# Antibody substitutions against an S1 motif protein

The surface this antibody covers is a patch of strands and loops where hydrophobic side chains lie among charged and polar ones. It belongs to the target, an S1 motif domain-containing protein from Halobacteroidaceae.

Target sequence: MVEAGDVLEGIVLEVKEKTAVIKFGNKAIEAKVLVDLKVGERVKVKVKGFYNGQLVLKVLKRKDDSGLIDFRV

Starting antibody Fv: VH: EVQLVESGGGLVQPGGSLRLSCAASGFTLSSYHMHWVRQAPGKGLEWVAYIIPSDGSTSYADSVKGRFTISADTSKNTAYLQMNSLRAEDTAVYYCARAGVFTPLTLVYWGQGTLVTVSS VL: DIQMTQSPSSLSASVGDRVTITCRASQSIGDRLAWYQQKPGKAPKLLIYSATSLQSGVPSRFSGSRSGTDFTLTISSLQPEDFATYYCQQQDYSKGTATFGQGTKVEIK

The two are predicted to dock like this:
Amino acid sequence: MVEAGDVLEGIVLEVKEKTAVIKFGNKAIEAKVLVDLKVGERVKVKVKGFYNGQLVLKVLKRKDDSGLIDFRV
Amino acid sequence: EVQLVESGGGLVQPGGSLRLSCAASGFTLSSYHMHWVRQAPGKGLEWVAYIIPSDGSTSYADSVKGRFTISADTSKNTAYLQMNSLRAEDTAVYYCARAGVFTPLTLVYWGQGTLVTVSS
Amino acid sequence: DIQMTQSPSSLSASVGDRVTITCRASQSIGDRLAWYQQKPGKAPKLLIYSATSLQSGVPSRFSGSRSGTDFTLTISSLQPEDFATYYCQQQDYSKGTATFGQGTKVEIK
């Protein structure tokens, strides 16, 4: 069972005005994210829990500033 | 280490009031939905209410609407159930429960319950 | 409100038997159903969430399945510690409410 603080990888299915729908395994979860995402993007997120009644996910970056992009993070 | 401890149960007369507490440890209350479920002696489980502590929004079963109020104090990591206008049919063990973060109506962790007896 | 019909209300079985408990929802609820076990004098324990997902720490002899609005909890080989009452719980996300089935008491012969 997913808990607040967990780190998950998923695929963006839909981008809405203030939220995104992200697929984690077999489930699609609508949540607030603080960055602009694109449909089809693979993301690594930290589950923050509920803030102002809305599920919040924090998008994580794994690559350093060496110019490498790691879509797994 | 997730723990939920209910308190505040006891004997109360019909028409009376009682406030239950659910002290949470091992997690941040505001990150999850919190629920109350009751079970009358020898009977099945009945869902009572939930709260979303992060914004205070709530939902209630029809059997308790207008009489019970669920609330939370995130600074104390504690949820409450204020029960007013109590009736004999409210006699039950009252459990608090914490939901899953992706499954806010699935009750993952449960307290051991507190008994409320409504009797003349 | 969505009603749950849980059956049977009780059953007796022997250690090693395959046990099946059924809940039927009065309308479509997708996979929004959970199964709980409760032993006498104890709080309920989550077994299955999202109709088919096994909760962490629950033995693999427990499984959940769904066919439309019919949901099934299966114990593939009943053990002595499985003597308990089992509840399904339907979940109405649109109303923000939940309803438990009436329970199935499993007795070991």

All structures and outcomes here are computed predictions, untested by experiment. Numbering is sequential along each chain. Each trial alters the parent, the best design so far.

## Trial 1: heavy-chain S54K and light-chain S50A

Heavy-chain S54 rests on target F50 and Y51 and hydrogen-bonds to the G53 backbone, while light-chain S50 grazes target K27. Does S54K with S50A improve on the parent?

Prediction: No, it is a large step backward. No reliable pose emerges, and either substitution could be responsible.

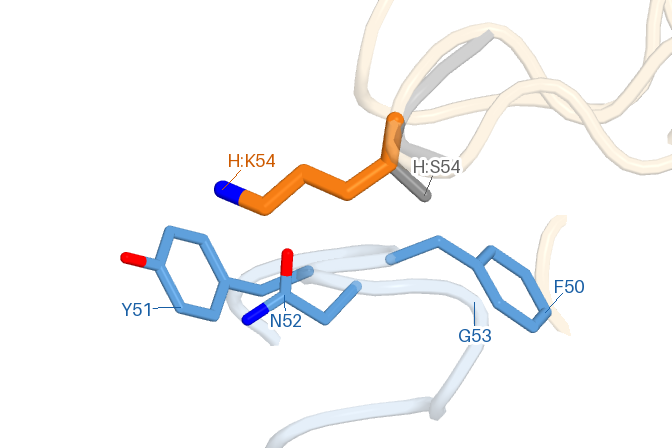
Heavy-chain S54K overlaid on the parent's pose near target F50, Y51 and G53, with the old side chain gray, the new orange and target residues blue. Only one of the repeated predictions is pictured each time, with dashes for its possible hydrogen bonds; the description keeps to bonds found in a majority of the models.

## Trial 2: heavy-chain V101L

Heavy-chain V101, in CDR-H3, sits against target E3 and V47. Would V101L be preferred for engaging the target?

Prediction: No, the parent is expected to bind better. Leucine keeps target E3 and reaches A4, G49 and F50 but loses V47, suggesting that a longer side chain fits less well.

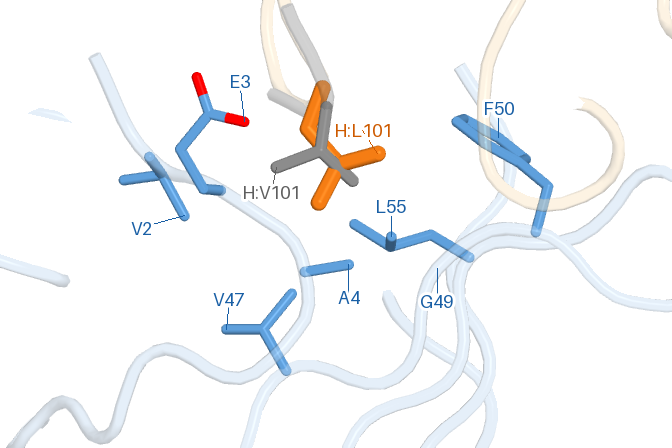
Heavy-chain V101L among target E3, A4, V47 and F50.

## Trial 3: heavy-chain T103I

Heavy-chain T103, in CDR-H3, only brushes target M1. Is T103I expected to bind worse?

Prediction: Yes, far worse. The antibody's placement becomes uncertain, perhaps because this position prefers a polar side chain.

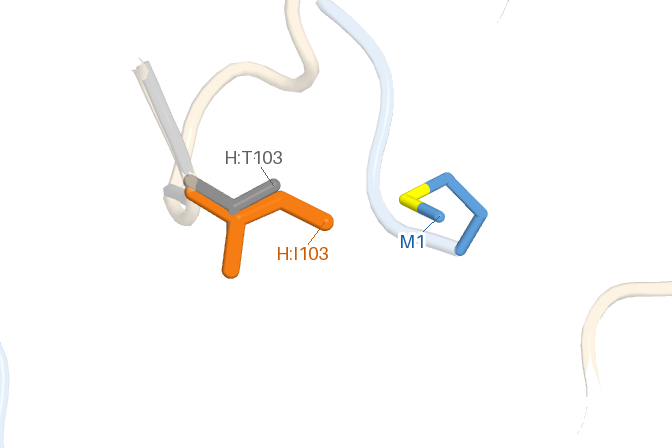
Heavy-chain T103I beside target M1.

## Trial 4: heavy-chain F102I

Heavy-chain F102, in CDR-H3, nestles among target V2, L8, F24, I29, V47 and L55. Is F102I an improvement?

Prediction: No, a major setback, with no dependable pose. Isoleucine is hydrophobic too, but probably cannot fill this pocket as the flat ring does.

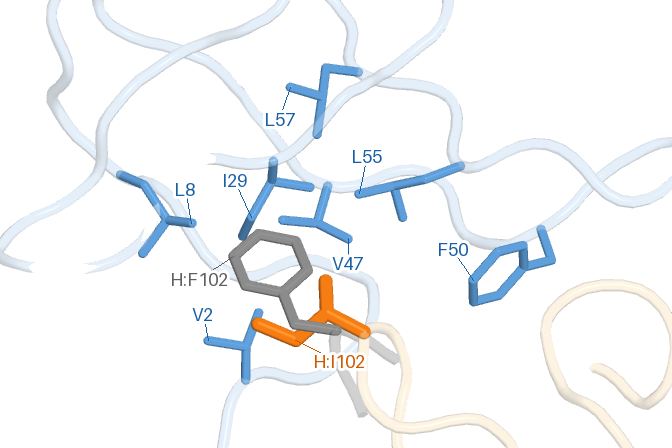
Heavy-chain F102I among target V2, L8, I29 and L55.

## Trial 5: heavy-chain Y32H

Heavy-chain Y32, in CDR-H1, lies against target A4 and hydrogen-bonds to its backbone and to E3. Would Y32H be favored over the parent?

Prediction: No, the parent's modelled binding is far better. The variant has no clear placement, and histidine may be too short to reproduce tyrosine's hydrogen bonds.

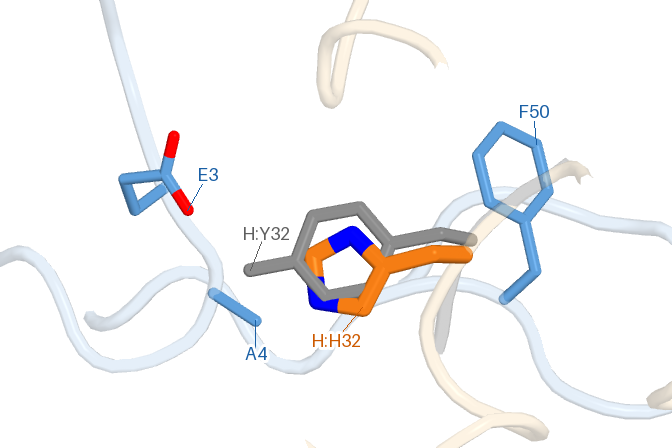
Heavy-chain Y32H overlaid on the parent's pose near target E3 and A4.

## Trial 6: heavy-chain F102P and light-chain Y49F

Heavy-chain F102 occupies the hydrophobic pocket, and light-chain Y49, in the framework, touches target M1. Is F102P with Y49F predicted to weaken binding?

Prediction: Yes, greatly, and the pose is unresolved. Proline plausibly underfills the pocket and constrains the loop, though the two effects cannot be separated.

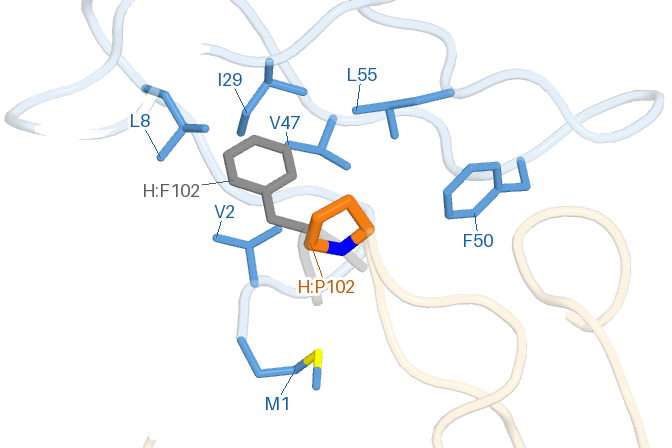
Heavy-chain F102P near target V2, L8, I29 and L55.

## Trial 7: heavy-chain F102W

Tryptophan offers a larger ring system to the target pocket around heavy-chain F102. Does F102W improve on the parent?

Prediction: No, it falls far behind. No convincing pose forms, suggesting that size and shape matter beyond aromatic character.

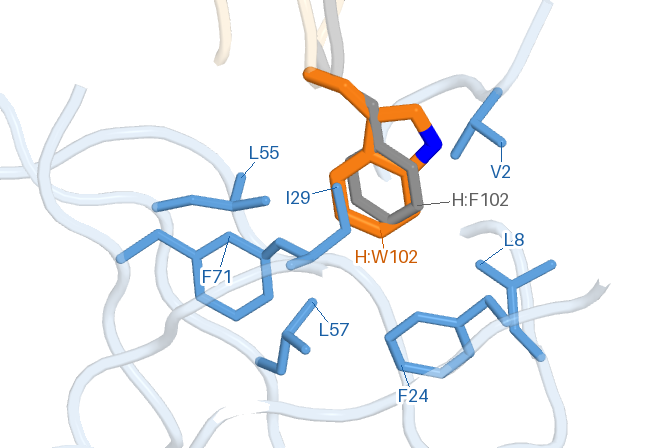
Heavy-chain F102W among target L8, F24, I29 and L57.

## Trial 8: heavy-chain S30N and T103E

Heavy-chain S30, in CDR-H1, skims target F50, and heavy-chain T103 skims target M1. Would S30N with T103E be preferred?

Prediction: Yes, it is expected to bind better, and both substitutions carry forward. Heavy-chain N30 remains marginal, while E103 presses against target M1 and forms a salt bridge with target K27. Heavy-chain F102 also reaches target L57. The charge pair is a plausible explanation, but neither substitution is tested alone.

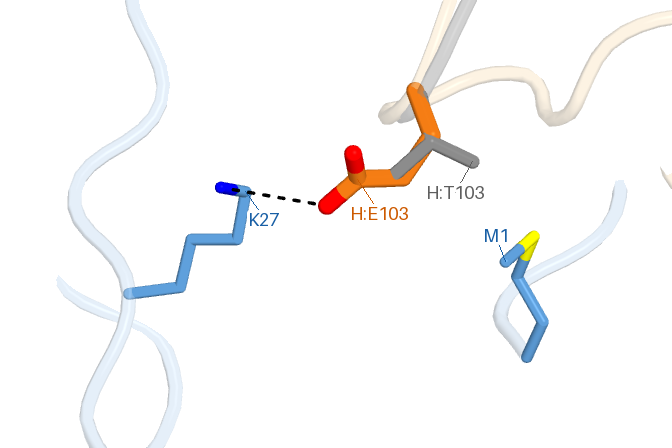
Heavy-chain T103E beside target M1 and K27.

## Trial 9: light-chain S50E

In the new parent, light-chain S50, in CDR-L2, hydrogen-bonds to target K27. Is S50E expected to bind worse?

Prediction: Yes, worse. Glutamate makes a salt bridge with K27, and heavy-chain F102 trades contact with target L57 for K27. A second acid may compete with heavy-chain E103 for the same lysine and disturb nearby packing.

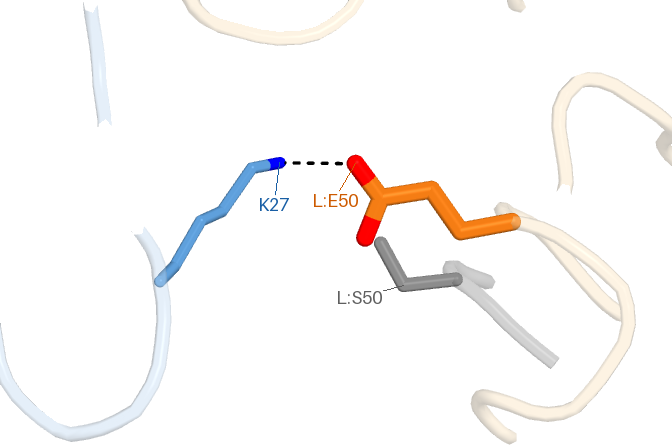
Light-chain S50E beside target K27.

## Trial 10: heavy-chain G100I

Heavy-chain G100, in CDR-H3, makes only glancing contact with target M1. Is G100I a step forward?

Prediction: No, a long step back, without a trustworthy pose. The loop may need glycine's small size or backbone freedom.

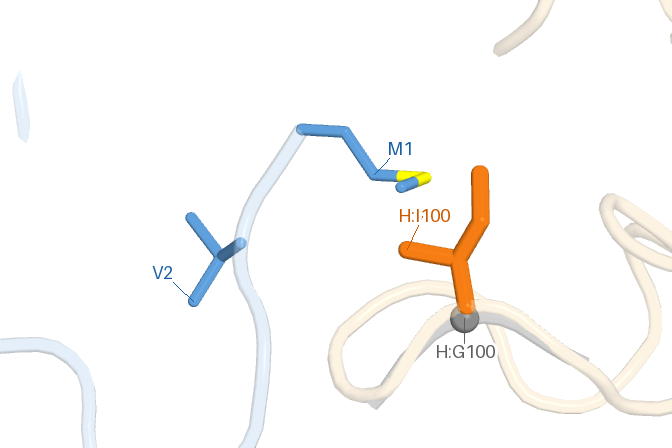
Heavy-chain G100I near target M1 and V2.

## Trial 11: heavy-chain G100S

Serine adds a small polar side chain at heavy-chain G100, beside target M1. Would G100S be chosen over the parent?

Prediction: No, the parent is predicted to bind far better. Serine settles against M1, and heavy-chain V101 gains a backbone hydrogen bond with target V2 and contact with A4 and L55. However, V101 loses its packing against target V2 and F50, and heavy-chain F102 loses target V47. Even a small addition seems to shift the loop unfavorably.

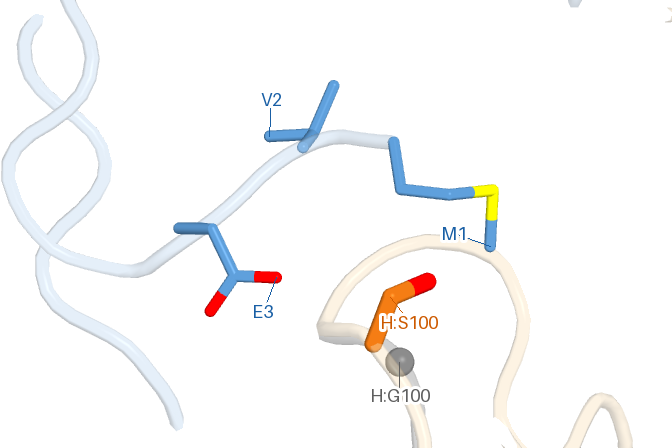
Heavy-chain G100S near target M1, V2 and E3.

## Trial 12: heavy-chain V101R

Heavy-chain V101 now contacts target V2, E3, V47 and F50. Does V101R weaken modelled binding?

Prediction: Yes, severely, leaving the placement in doubt. Despite the nearby acid, arginine is probably too long for this largely nonpolar site.

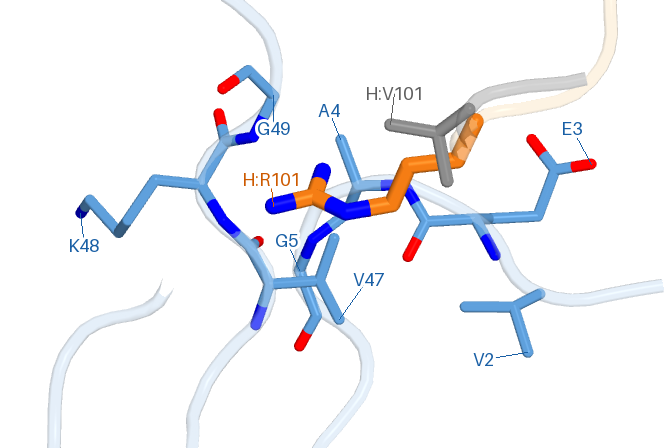
Heavy-chain V101R overlaid on the parent's pose near target V2, E3 and V47.

## Trial 13: heavy-chain G100V

Valine puts a branched side chain where heavy-chain G100 grazes target M1. Does G100V improve the design?

Prediction: No, it is much worse and lacks a reliable pose. As with isoleucine and serine, the loop apparently cannot accommodate the side chain.

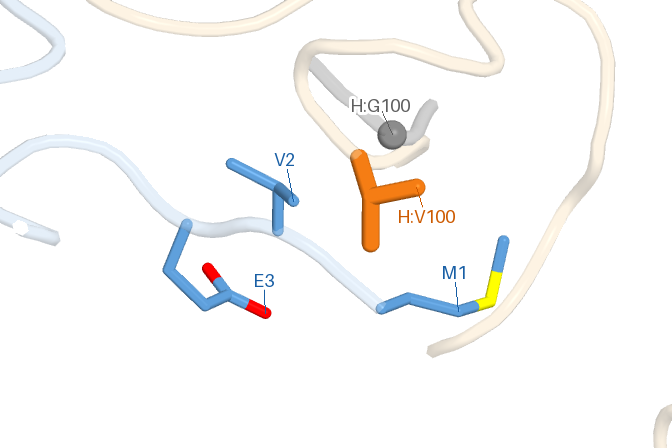
Heavy-chain G100V near target M1, V2 and E3.

## Trial 14: heavy-chain L29F

Heavy-chain L29, in CDR-H1, has no consistent contact with the target. Would L29F be preferred?

Prediction: Yes, computed binding improves, and L29F is kept. Phenylalanine makes no lasting contact either, but heavy-chain S31 gains a hydrogen bond to the target K48 backbone, while heavy-chain V101 loses target F50. The ring may adjust the loop from within, though the contacts leave the cause unclear.

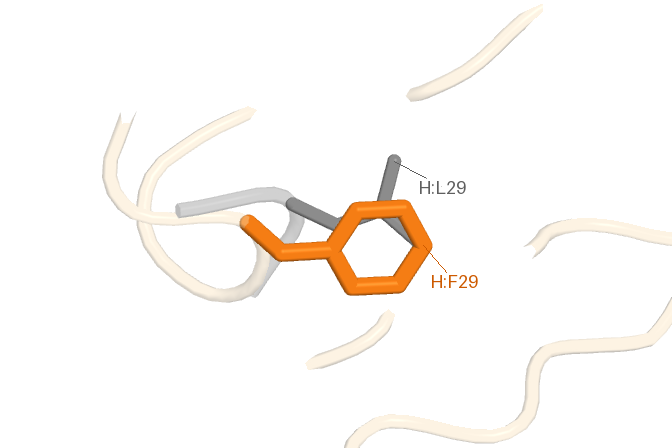
Heavy-chain L29F, with no target residue close enough to draw.

## Trial 15: heavy-chain Y32D

Heavy-chain Y32 still hydrogen-bonds to target E3 and the A4 backbone. Is Y32D expected to bind worse?

Prediction: Yes, far worse, with no settled pose. Aspartate, like histidine, probably lacks the reach, and its charge may also repel E3.

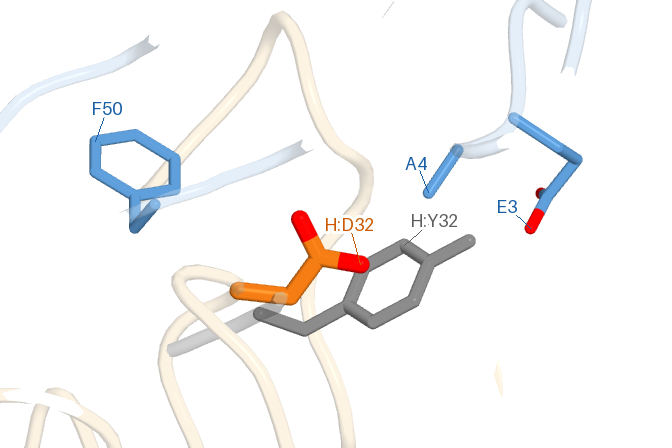
Heavy-chain Y32D overlaid on the parent's pose near target E3 and A4.

## Trial 16: heavy-chain S31R

Heavy-chain S31, in CDR-H1, hydrogen-bonds to the backbones of target K48 and F50. Is S31R an improvement?

Prediction: Yes, and it joins the parent. Arginine gives up the K48 bond but keeps the backbone-to-backbone bond with F50. It adds hydrogen bonds to the F50 backbone and to target Y51, and lies against Y51. Heavy-chain V101 also regains target F50. The longer side chain likely helps by reaching an aromatic surface that serine cannot.

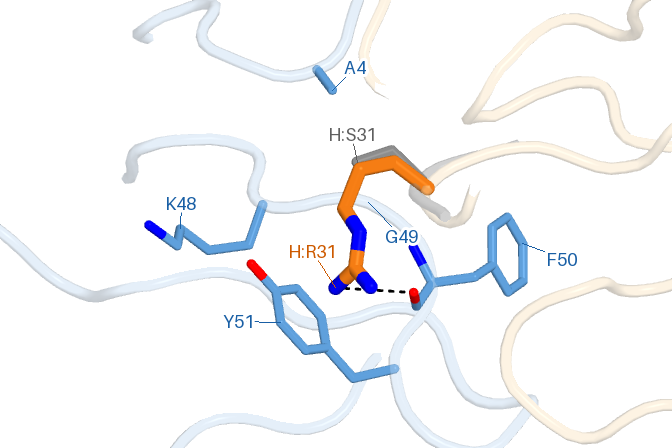
Heavy-chain S31R near target K48, F50 and Y51.

## Trial 17: heavy-chain H33R

Heavy-chain H33, in CDR-H1, leans on target F50. Would H33R be favored?

Prediction: No, the parent's predicted binding is far better. Arginine retains F50, but heavy-chain R31 loses a hydrogen bond to that residue's backbone and sits near the like-charged target K48. Heavy-chain V101 exchanges target V2 and F50 for A4. These shifts apparently outweigh a new hydrogen bond from light-chain Y49 to the target M1 backbone.

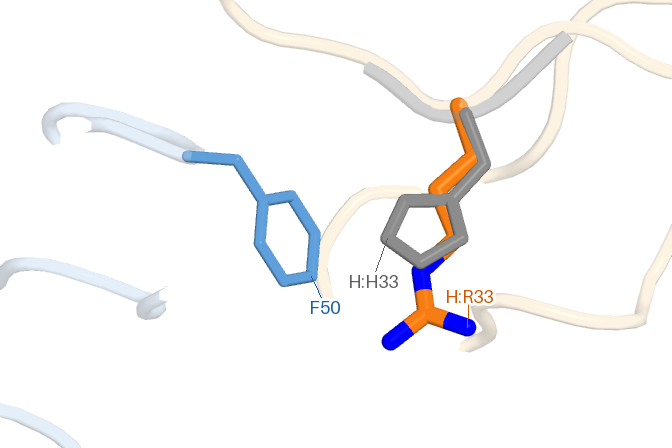
Heavy-chain H33R beside target F50.

## Trial 18: heavy-chain F102K

Heavy-chain F102 sits among target V2, L8, F24, I29, V47, L55 and L57. Is F102K predicted to bind worse?

Prediction: Yes, much worse, with no credible placement. Burying a charge in this oily pocket is probably costly, as is losing the ring's fit.

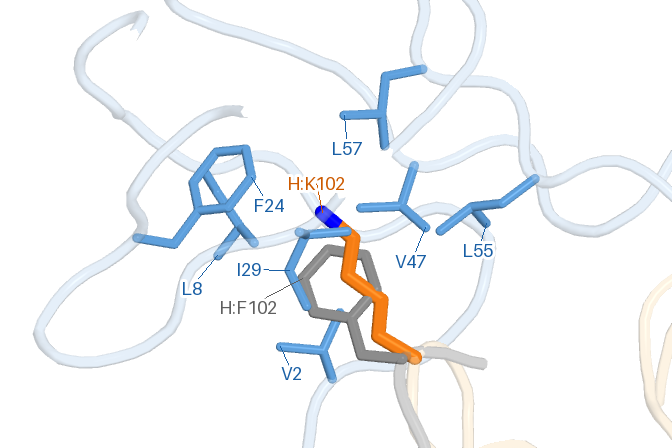
Heavy-chain F102K overlaid on the parent's pose among target L8, F24, I29 and L55.

## What the target wants from a binder

The best design carries heavy-chain L29F, S30N, S31R and T103E. Its interface is confidently modelled, and it is predicted to bind far better than the starting antibody.

Final sequence: VH: EVQLVESGGGLVQPGGSLRLSCAASGFTFNRYHMHWVRQAPGKGLEWVAYIIPSDGSTSYADSVKGRFTISADTSKNTAYLQMNSLRAEDTAVYYCARAGVFEPLTLVYWGQGTLVTVSS VL: DIQMTQSPSSLSASVGDRVTITCRASQSIGDRLAWYQQKPGKAPKLLIYSATSLQSGVPSRFSGSRSGTDFTLTISSLQPEDFATYYCQQQDYSKGTATFGQGTKVEIK

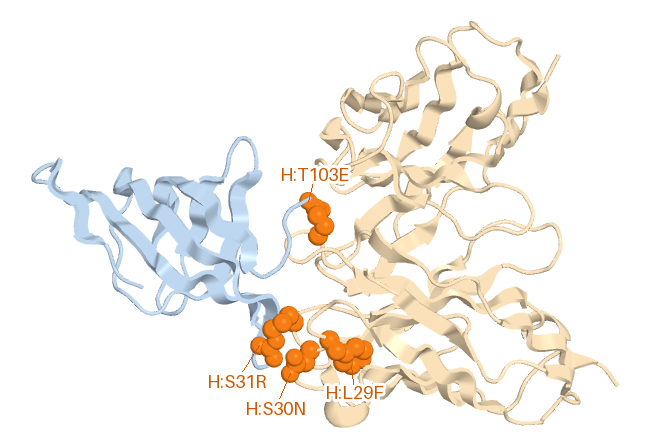
The final complex, with the target pale blue, the antibody pale orange and the substituted side chains as orange spheres.

The predictions favor a closely fitted CDR-H3: heavy-chain F102 in the hydrophobic pocket, compact V101 beside it and glycine at position 100. Around this core, heavy-chain R98 and E103 pair with target E3 and K27 respectively, although the benefit of E103 is seen only together with heavy-chain N30. Neutral light-chain S50 also bonds to K27, while heavy-chain V108 and light-chain Y49 cover target M1.

In CDR-H1, they favor phenylalanine at 29, arginine at 31 for target F50 and Y51, tyrosine at 32 for target E3 and A4, and histidine at 33. Small, polar heavy-chain S54 and D55 cover target Y51 through G53.

The predictions argue against reshaping or charging heavy-chain F102, enlarging G100 or V101, shortening Y32, or placing arginine at 33 or isoleucine at 103. They also disfavor a second acid for target K27 at light-chain position 50. An added contact appears to be worth little when it disturbs the hydrophobic core of the interface.